User: I have a nanobody designed against a hydroxylase from Chloroflexota.

The target, possibly one domain of the enzyme: MTNERSLDEKLLEEGADWIAEMVSEELGGFIPSELCDLVMQAELKIRTETGDLLMDHDSMAERIMEIFIADPEVPTQDGAVSAFIVREILHWEDEFRSMAGHPRRVRG

The starting nanobody: EVQLVESGGGLVQPGRSLTLSCAASGFTISDYIMGWYRQAPGKQRELVAAIYRSFKFYADSVKGRFTISRDNAKNSIYLQMNSLRPEDTALYYCAARPEGKPDFYWGQGTQVTVSS

Structure prediction before any mutation:
Amino acid sequence: MTNERSLDEKLLEEGADWIAEMVSEELGGFIPSELCDLVMQAELKIRTETGDLLMDHDSMAERIMEIFIADPEVPTQDGAVSAFIVREILHWEDEFRSMAGHPRRVRG
Amino acid sequence: EVQLVESGGGLVQPGRSLTLSCAASGFTISDYIMGWYRQAPGKQRELVAAIYRSFKFYADSVKGRFTISRDNAKNSIYLQMNSLRPEDTALYYCAARPEGKPDFYWGQGTQVTVSS
């Protein structure tokens, strides 16, 4: 194993702004690309630790929210970050993956 | 029958411009994620630009040089390619995908060659 980063990591860094724009449009509010980055990082950690590459978006959002609630830098108490918002980010991440040629299957 | 027909490719010198067009039939493009992809010999096909509703995406390698646009009345998308470089040489494809579906409709491609 050399020092290469995952192609998925590099591609998702490119897509974070687009994902944030799509989620912001869907919700009628502002979602920063930094939140999308945090969600995708937590998702990768969860899929790696559980080995469940097919975990559905609802279950994934619940687990991500557990991480975010424990993180003082994530504003979960104001409703600015919620399981619903996280689920929307996961949806548009998968749309971006499909657009970029790296689709991921999740349980339906 | 769904069709995507690309046009506008050609041989151009570095620093010049081209406009690619993609005319769609059999569906309404405003309901689809539309994109331009390219494949150079020996490389994987890569996303260049996409448009869905009013939002546009560009790969880092083309930001500031390429512009995607849509004309719903003509059911067409376009790619304005400025400041072309030899590394932009590729077969360029138009693609369409409905949101939430895994499969793409693909055009046949139009060749862009940037060479002195």

How does it sit on the target?

Model: The prediction cannot place it reliably. All structures and binding changes here are computed, not measured. Each variant is compared with the parent, the best design so far. Numbering runs sequentially along each chain and follows no antibody scheme.

User: What happens with binder Arg97 to Lys and Phe104 to Val, both in CDR3?

Model: The modelled interface improves, and this variant becomes the parent. The nanobody now has a defined position, with Lys97 forming a salt bridge to target Glu95 and resting against target Ser98. Val104 makes no lasting contact. Lys97 is the likelier contributor, but the mutations are not separated.

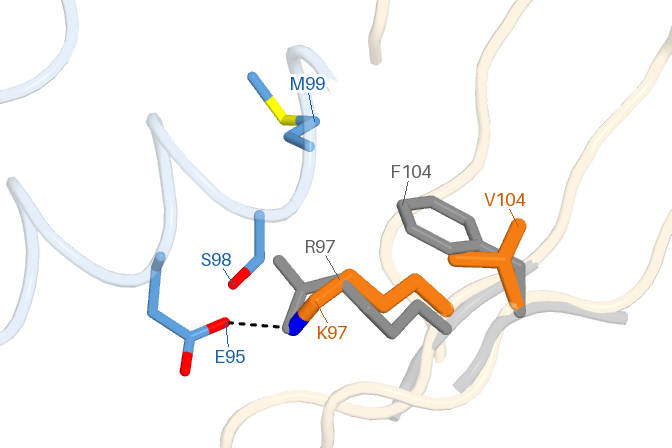
Arg97 to Lys and Phe104 to Val, with old side chains gray, new ones orange, and target Glu95, Ser98 and Met99 blue. Each close-up shows one of several predicted models, with close polar atoms joined by dashes; the text goes by what most predictions agree on, which may be fewer bonds.

User: What about Arg53 to Asn in CDR2 with Glu99 to Lys in CDR3?

Model: That is a predicted loss, and the placement becomes uncertain. In the parent, Arg53 forms a salt bridge with target Glu26, while Glu99 hydrogen-bonds to target His91 and lies against Trp92. Lysine looks attractive near the target's negative Glu95, but giving up those contacts probably outweighs any relief of repulsion.

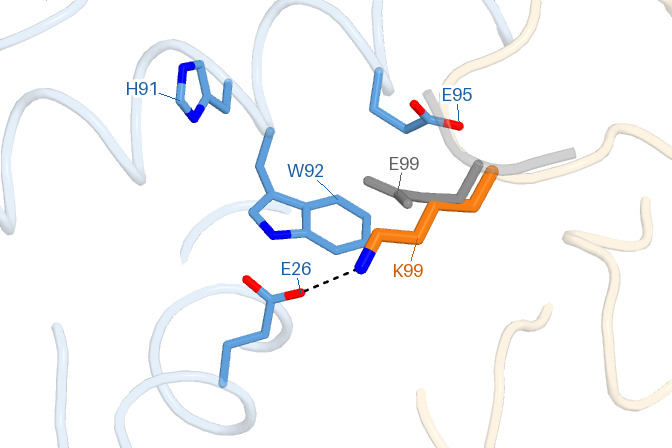
Glu99 to Lys, with target Glu26, His91, Trp92 and Glu95.

User: And Ala50 to Trp with Phe57 to Met, both in CDR2?

Model: The pair is predicted to be harmful, leaving no dependable binding position. The parent's Ala50 sits against target Met99, and its Phe57 against target Glu14, Trp18 and Phe96. Tryptophan may be too large, methionine may replace a flat ring poorly, or both.

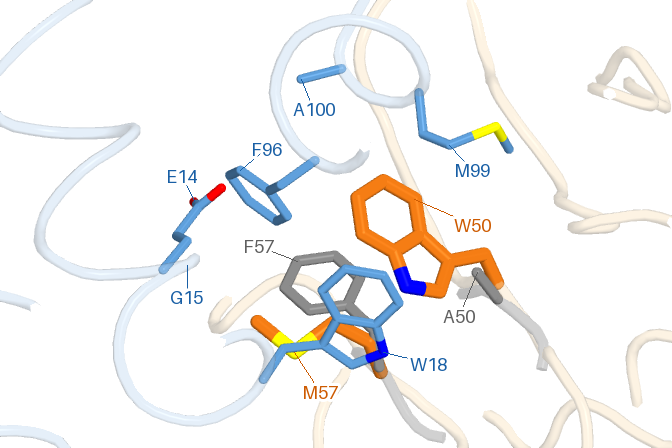
Phe57 to Met and Ala50 to Trp, with target Glu14, Trp18, Phe96 and Met99.

User: How does Phe55 to Ala in CDR2 fare?

Model: It brings a large predicted gain and is carried forward. Phenylalanine touches target Glu21, Met22 and Glu25, and alanine keeps the first two. Glu25 now meets binder Arg53 and hydrogen-bonds with binder Ser54, including through the backbone. Removing a bulky hydrophobic group seems to free this carboxylate for polar partners. The close approach of like charges between binder Glu99 and target Glu95 also disappears.

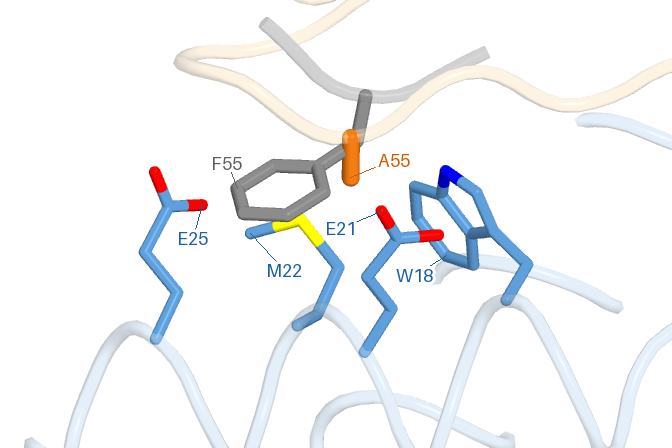
Phe55 to Ala, with target Trp18, Glu21, Met22 and Glu25.

User: What does Ala55 to Leu do?

Model: The modelled interface deteriorates, so alanine stays. Leucine reaches target Glu25, which loses its contact with binder Arg53 and its backbone hydrogen bond with binder Ser54. Binder Glu99 also trades packing against target Glu95 for charge repulsion. Hydrophobic bulk again appears unwelcome at this position.

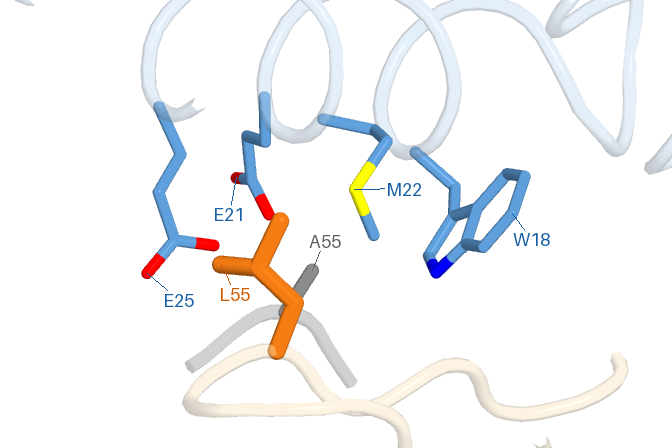
Ala55 to Leu, with target Trp18, Glu21, Met22 and Glu25.

User: And Lys56 to Pro with Phe57 to Lys, in the same loop?

Model: This variant is far inferior by the score and cannot be placed with confidence. Lys56 only grazes target Trp18 and Glu21, whereas Phe57 lies against the target's aromatic Trp18 and Phe96. Putting a charge there is a plausible cause, though the proline's share is unknown.

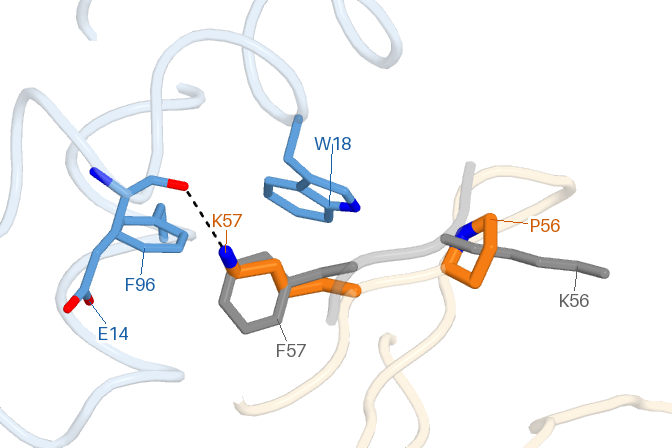
Phe57 to Lys and Lys56 to Pro, with target Glu14, Trp18 and Phe96.

User: What about Tyr52 to Leu and Phe57 to Leu, also in CDR2?

Model: The predicted loss is large. Leu52 retains tyrosine's contacts with target Met22 and Trp92, and Leu57 keeps target Trp18 and Phe96 but loses Glu14. Binder Glu99 also stops packing against target Glu95. These modest changes hardly explain the size of the loss; perhaps flat rings cover these surfaces better than branched chains.

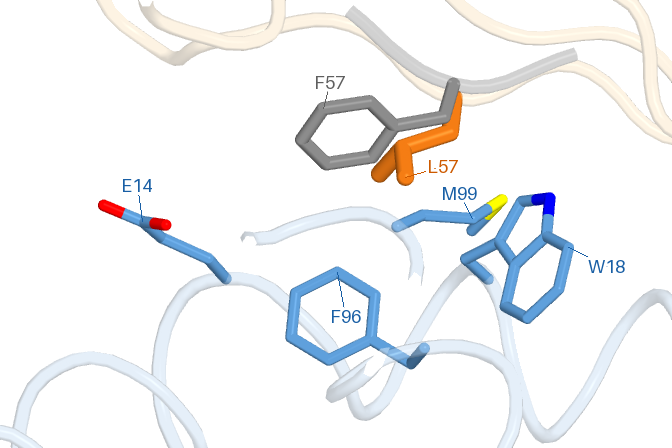
Phe57 to Leu, with target Glu14, Trp18, Phe96 and Met99.

User: How about Ile33 to Phe in CDR1 with Ala55 to Ser?

Model: Together they are predicted to be harmful. Phe33 adds target Trp18 and Glu95 to isoleucine's Met99 contact, and binder Leu47 and Ala50 gain contact with target Ala100 and Met99, respectively. Ser55 hydrogen-bonds to target Glu25 but leaves Met22. Meanwhile, Glu25 loses binder Arg53 and the backbone bond with binder Ser54, and binder Glu99 no longer rests on target Glu95. The added contacts apparently fail to repay those lost.

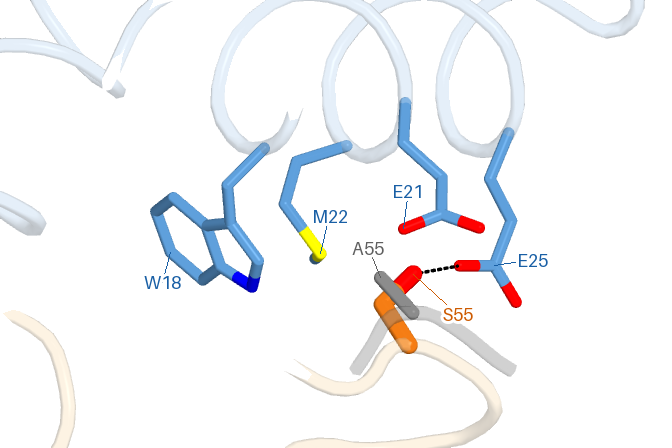
Ala55 to Ser, with target Trp18, Glu21, Met22 and Glu25.

User: What happens with Arg53 to Gly?

Model: It is predicted to be harmless, though it does not replace the parent. Arginine's salt bridge to target Glu26 vanishes, and glycine only brushes target Glu25. The bridge may contribute little, as is common for charge pairs exposed to water.

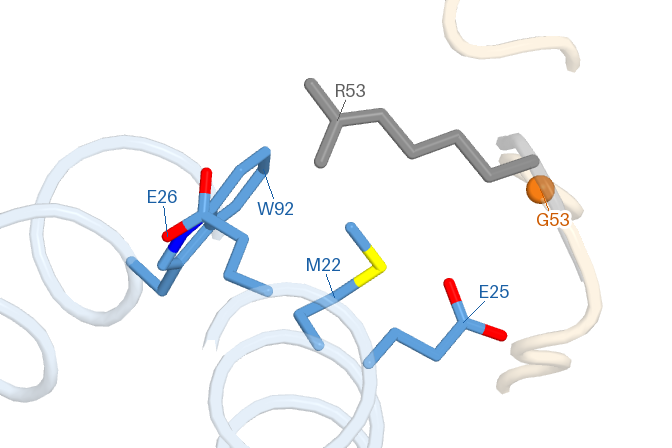
Arg53 to Gly, with target Met22, Glu25, Glu26 and Trp92.

User: And Ser54 to Gly with Ala55 to Arg?

Model: The variant is about level by the score, so the parent stands. Target Glu25 loses its hydrogen bonds with binder Ser54 and its contact with binder Arg53, but gains a salt bridge from Arg55, which still touches target Met22. That bridge may compensate, so a long side chain can be tolerated here, at least beside glycine.

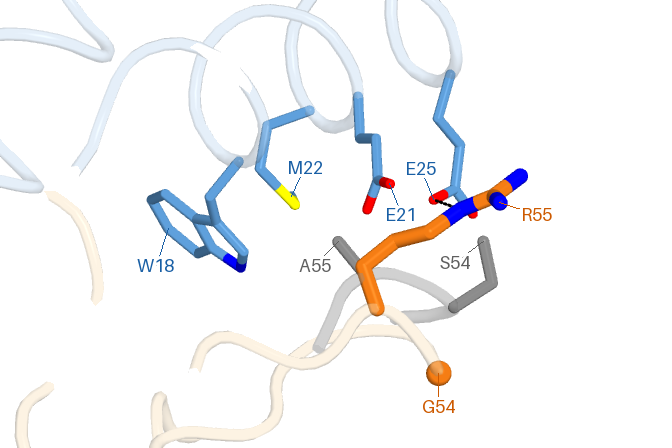
Ala55 to Arg and Ser54 to Gly, with target Trp18, Glu21, Met22 and Glu25.

User: What about Lys56 to Pro with Val104 to Phe?

Model: The pair is predicted to be helpful, and both enter the parent. Pro56 lightly touches target Trp18, and the restored Phe104 skims target Ser98 and Met99. Binder Ala55 gains a backbone hydrogen bond with Trp18, while binder Ser54 loses its backbone bond with target Glu25. Proline may steady the loop by restricting its backbone, but neither mutation can take sole credit.

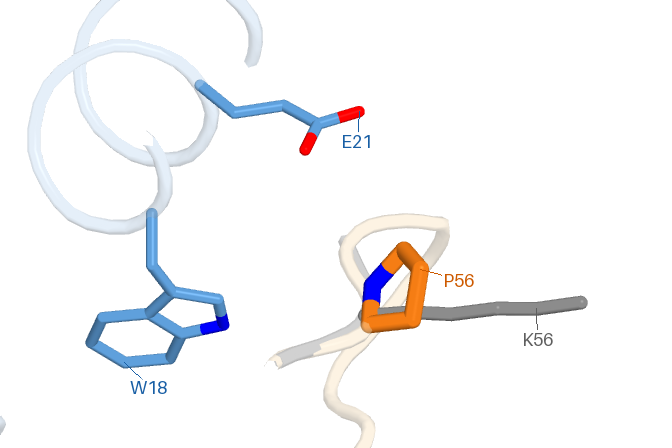
Lys56 to Pro, with target Trp18 and Glu21.

User: How does Phe104 to Leu compare?

Model: The modelled interface is essentially unchanged, and phenylalanine stays. Leucine keeps the faint contact with target Ser98 and drops that with Met99. This peripheral position does not seem to need a ring.

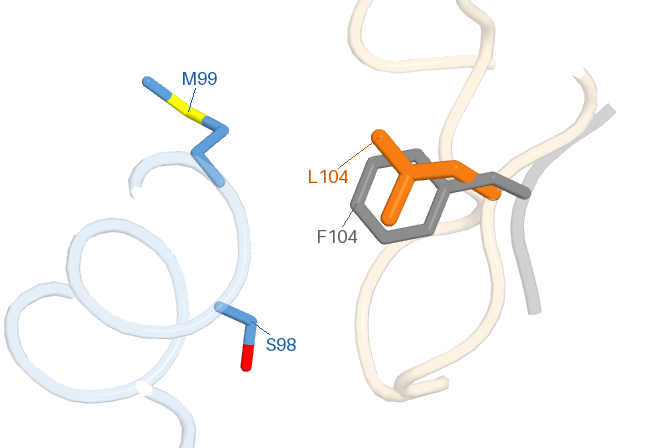
Phe104 to Leu, with target Ser98 and Met99.

User: And Ile33 to Arg with Tyr52 to Ala?

Model: The modelled interface deteriorates sharply, and no reliable arrangement remains. The parent's Ile33 rests on target Met99, and its Tyr52 on target Met22 and Trp92. Charging one hydrophobic contact and stripping the ring from the other could each be costly.

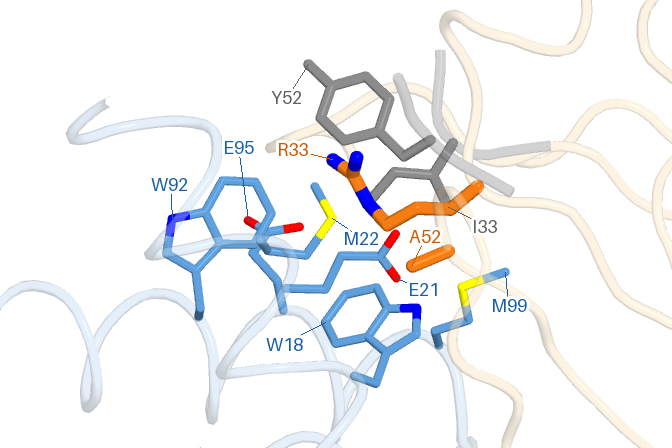
Ile33 to Arg and Tyr52 to Ala, with target Trp18, Met22, Trp92, Glu95 and Met99.

User: What do Ser54 to Asn and Tyr58 to Lys do in CDR2?

Model: They give neither a predicted gain nor a loss, and the parent is kept. Asn54 replaces serine's hydrogen bond to target Glu25 with a glancing contact, suggesting that bond is dispensable. Neither residue at binder position 58 engages the target consistently.

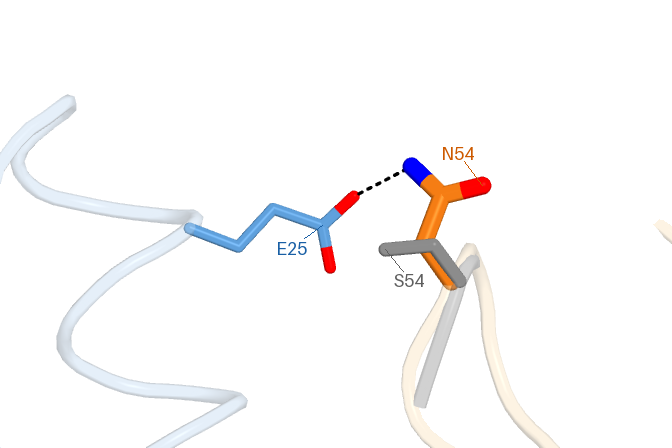
Ser54 to Asn, with target Glu25.

User: What about Lys97 to Asn?

Model: It is inferior by the score. The shorter, neutral asparagine scarcely reaches target Glu95, giving up the salt bridge and the packing against target Ser98. Framework Asp60 of the binder also loses a backbone hydrogen bond with target Glu14. Lysine's reach and charge probably both matter, though charge may not suffice, since the starting design has arginine here.

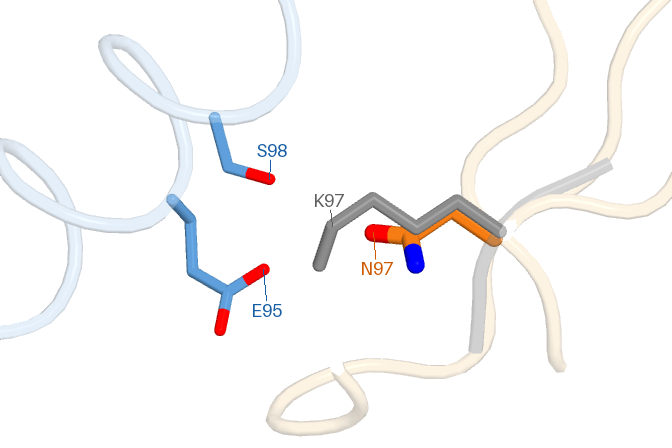
Lys97 to Asn, with target Glu95 and Ser98.

User: And Ala55 to Lys together with Lys97 to Asn?

Model: This is a large predicted loss, and the parent stays. Asn97 has no stable contact, binder Asp60 again loses its bond, and binder Glu99 exchanges packing with target Glu95 for repulsion. Since Asn97 alone costs less, Lys55 appears to add harm in this setting. Its own contacts do not show why, as it keeps alanine's with target Trp18, Glu21 and Met22.

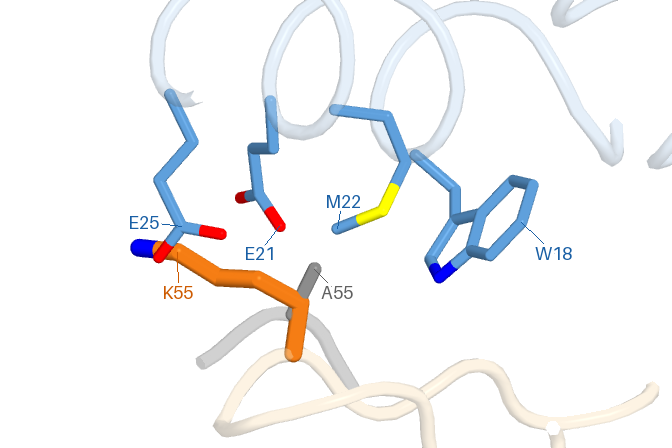
Ala55 to Lys, with target Trp18, Glu21, Met22 and Glu25.

User: Which design is best overall?

Model: The one carrying Phe55 to Ala, Lys56 to Pro and Arg97 to Lys, with Phe104 as at the start. It is far superior to the starting design by the score, and its interface is predicted with moderate confidence.

Its sequence: EVQLVESGGGLVQPGRSLTLSCAASGFTISDYIMGWYRQAPGKQRELVAAIYRSAPFYADSVKGRFTISRDNAKNSIYLQMNSLRPEDTALYYCAAKPEGKPDFYWGQGTQVTVSS

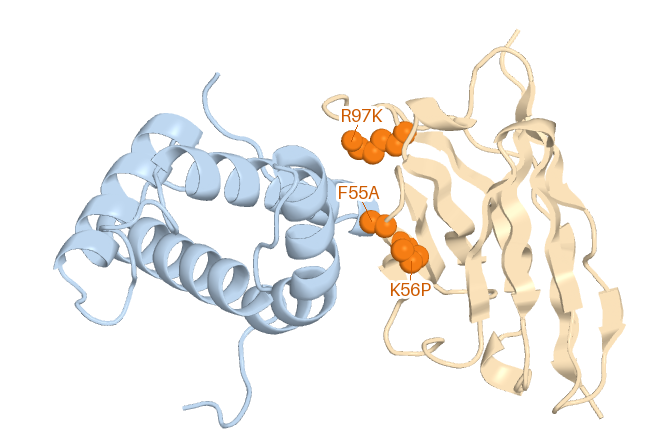
The final complex, with the target pale blue, the binder pale orange and side chains that differ from the start as orange spheres.

User: What does this target want from a binder?

Model: The predictions favor covering the hydrophobic faces of its helices while suiting the surrounding glutamates. They prefer aromatic rings at binder positions 52 and 57, with tyrosine on target Met22 and Trp92, and phenylalanine on target Trp18 and Phe96. The binder's nonpolar Ile33, Leu47 and Ala50 gather around target Met99, whose backbone accepts a hydrogen bond from binder Tyr37. Support for these choices comes from modelled contacts and paired mutations, so individual contributions remain uncertain.

They also favor binder Lys97 opposite target Glu95, and a small Ala55, with Pro56 beside it in the best design. Binder positions 53, 54, 58 and 104 tolerate some substitution. The predictions argue against hydrophobic bulk at 55, a short neutral residue at 97, and combinations that remove the ring at 52 or 57.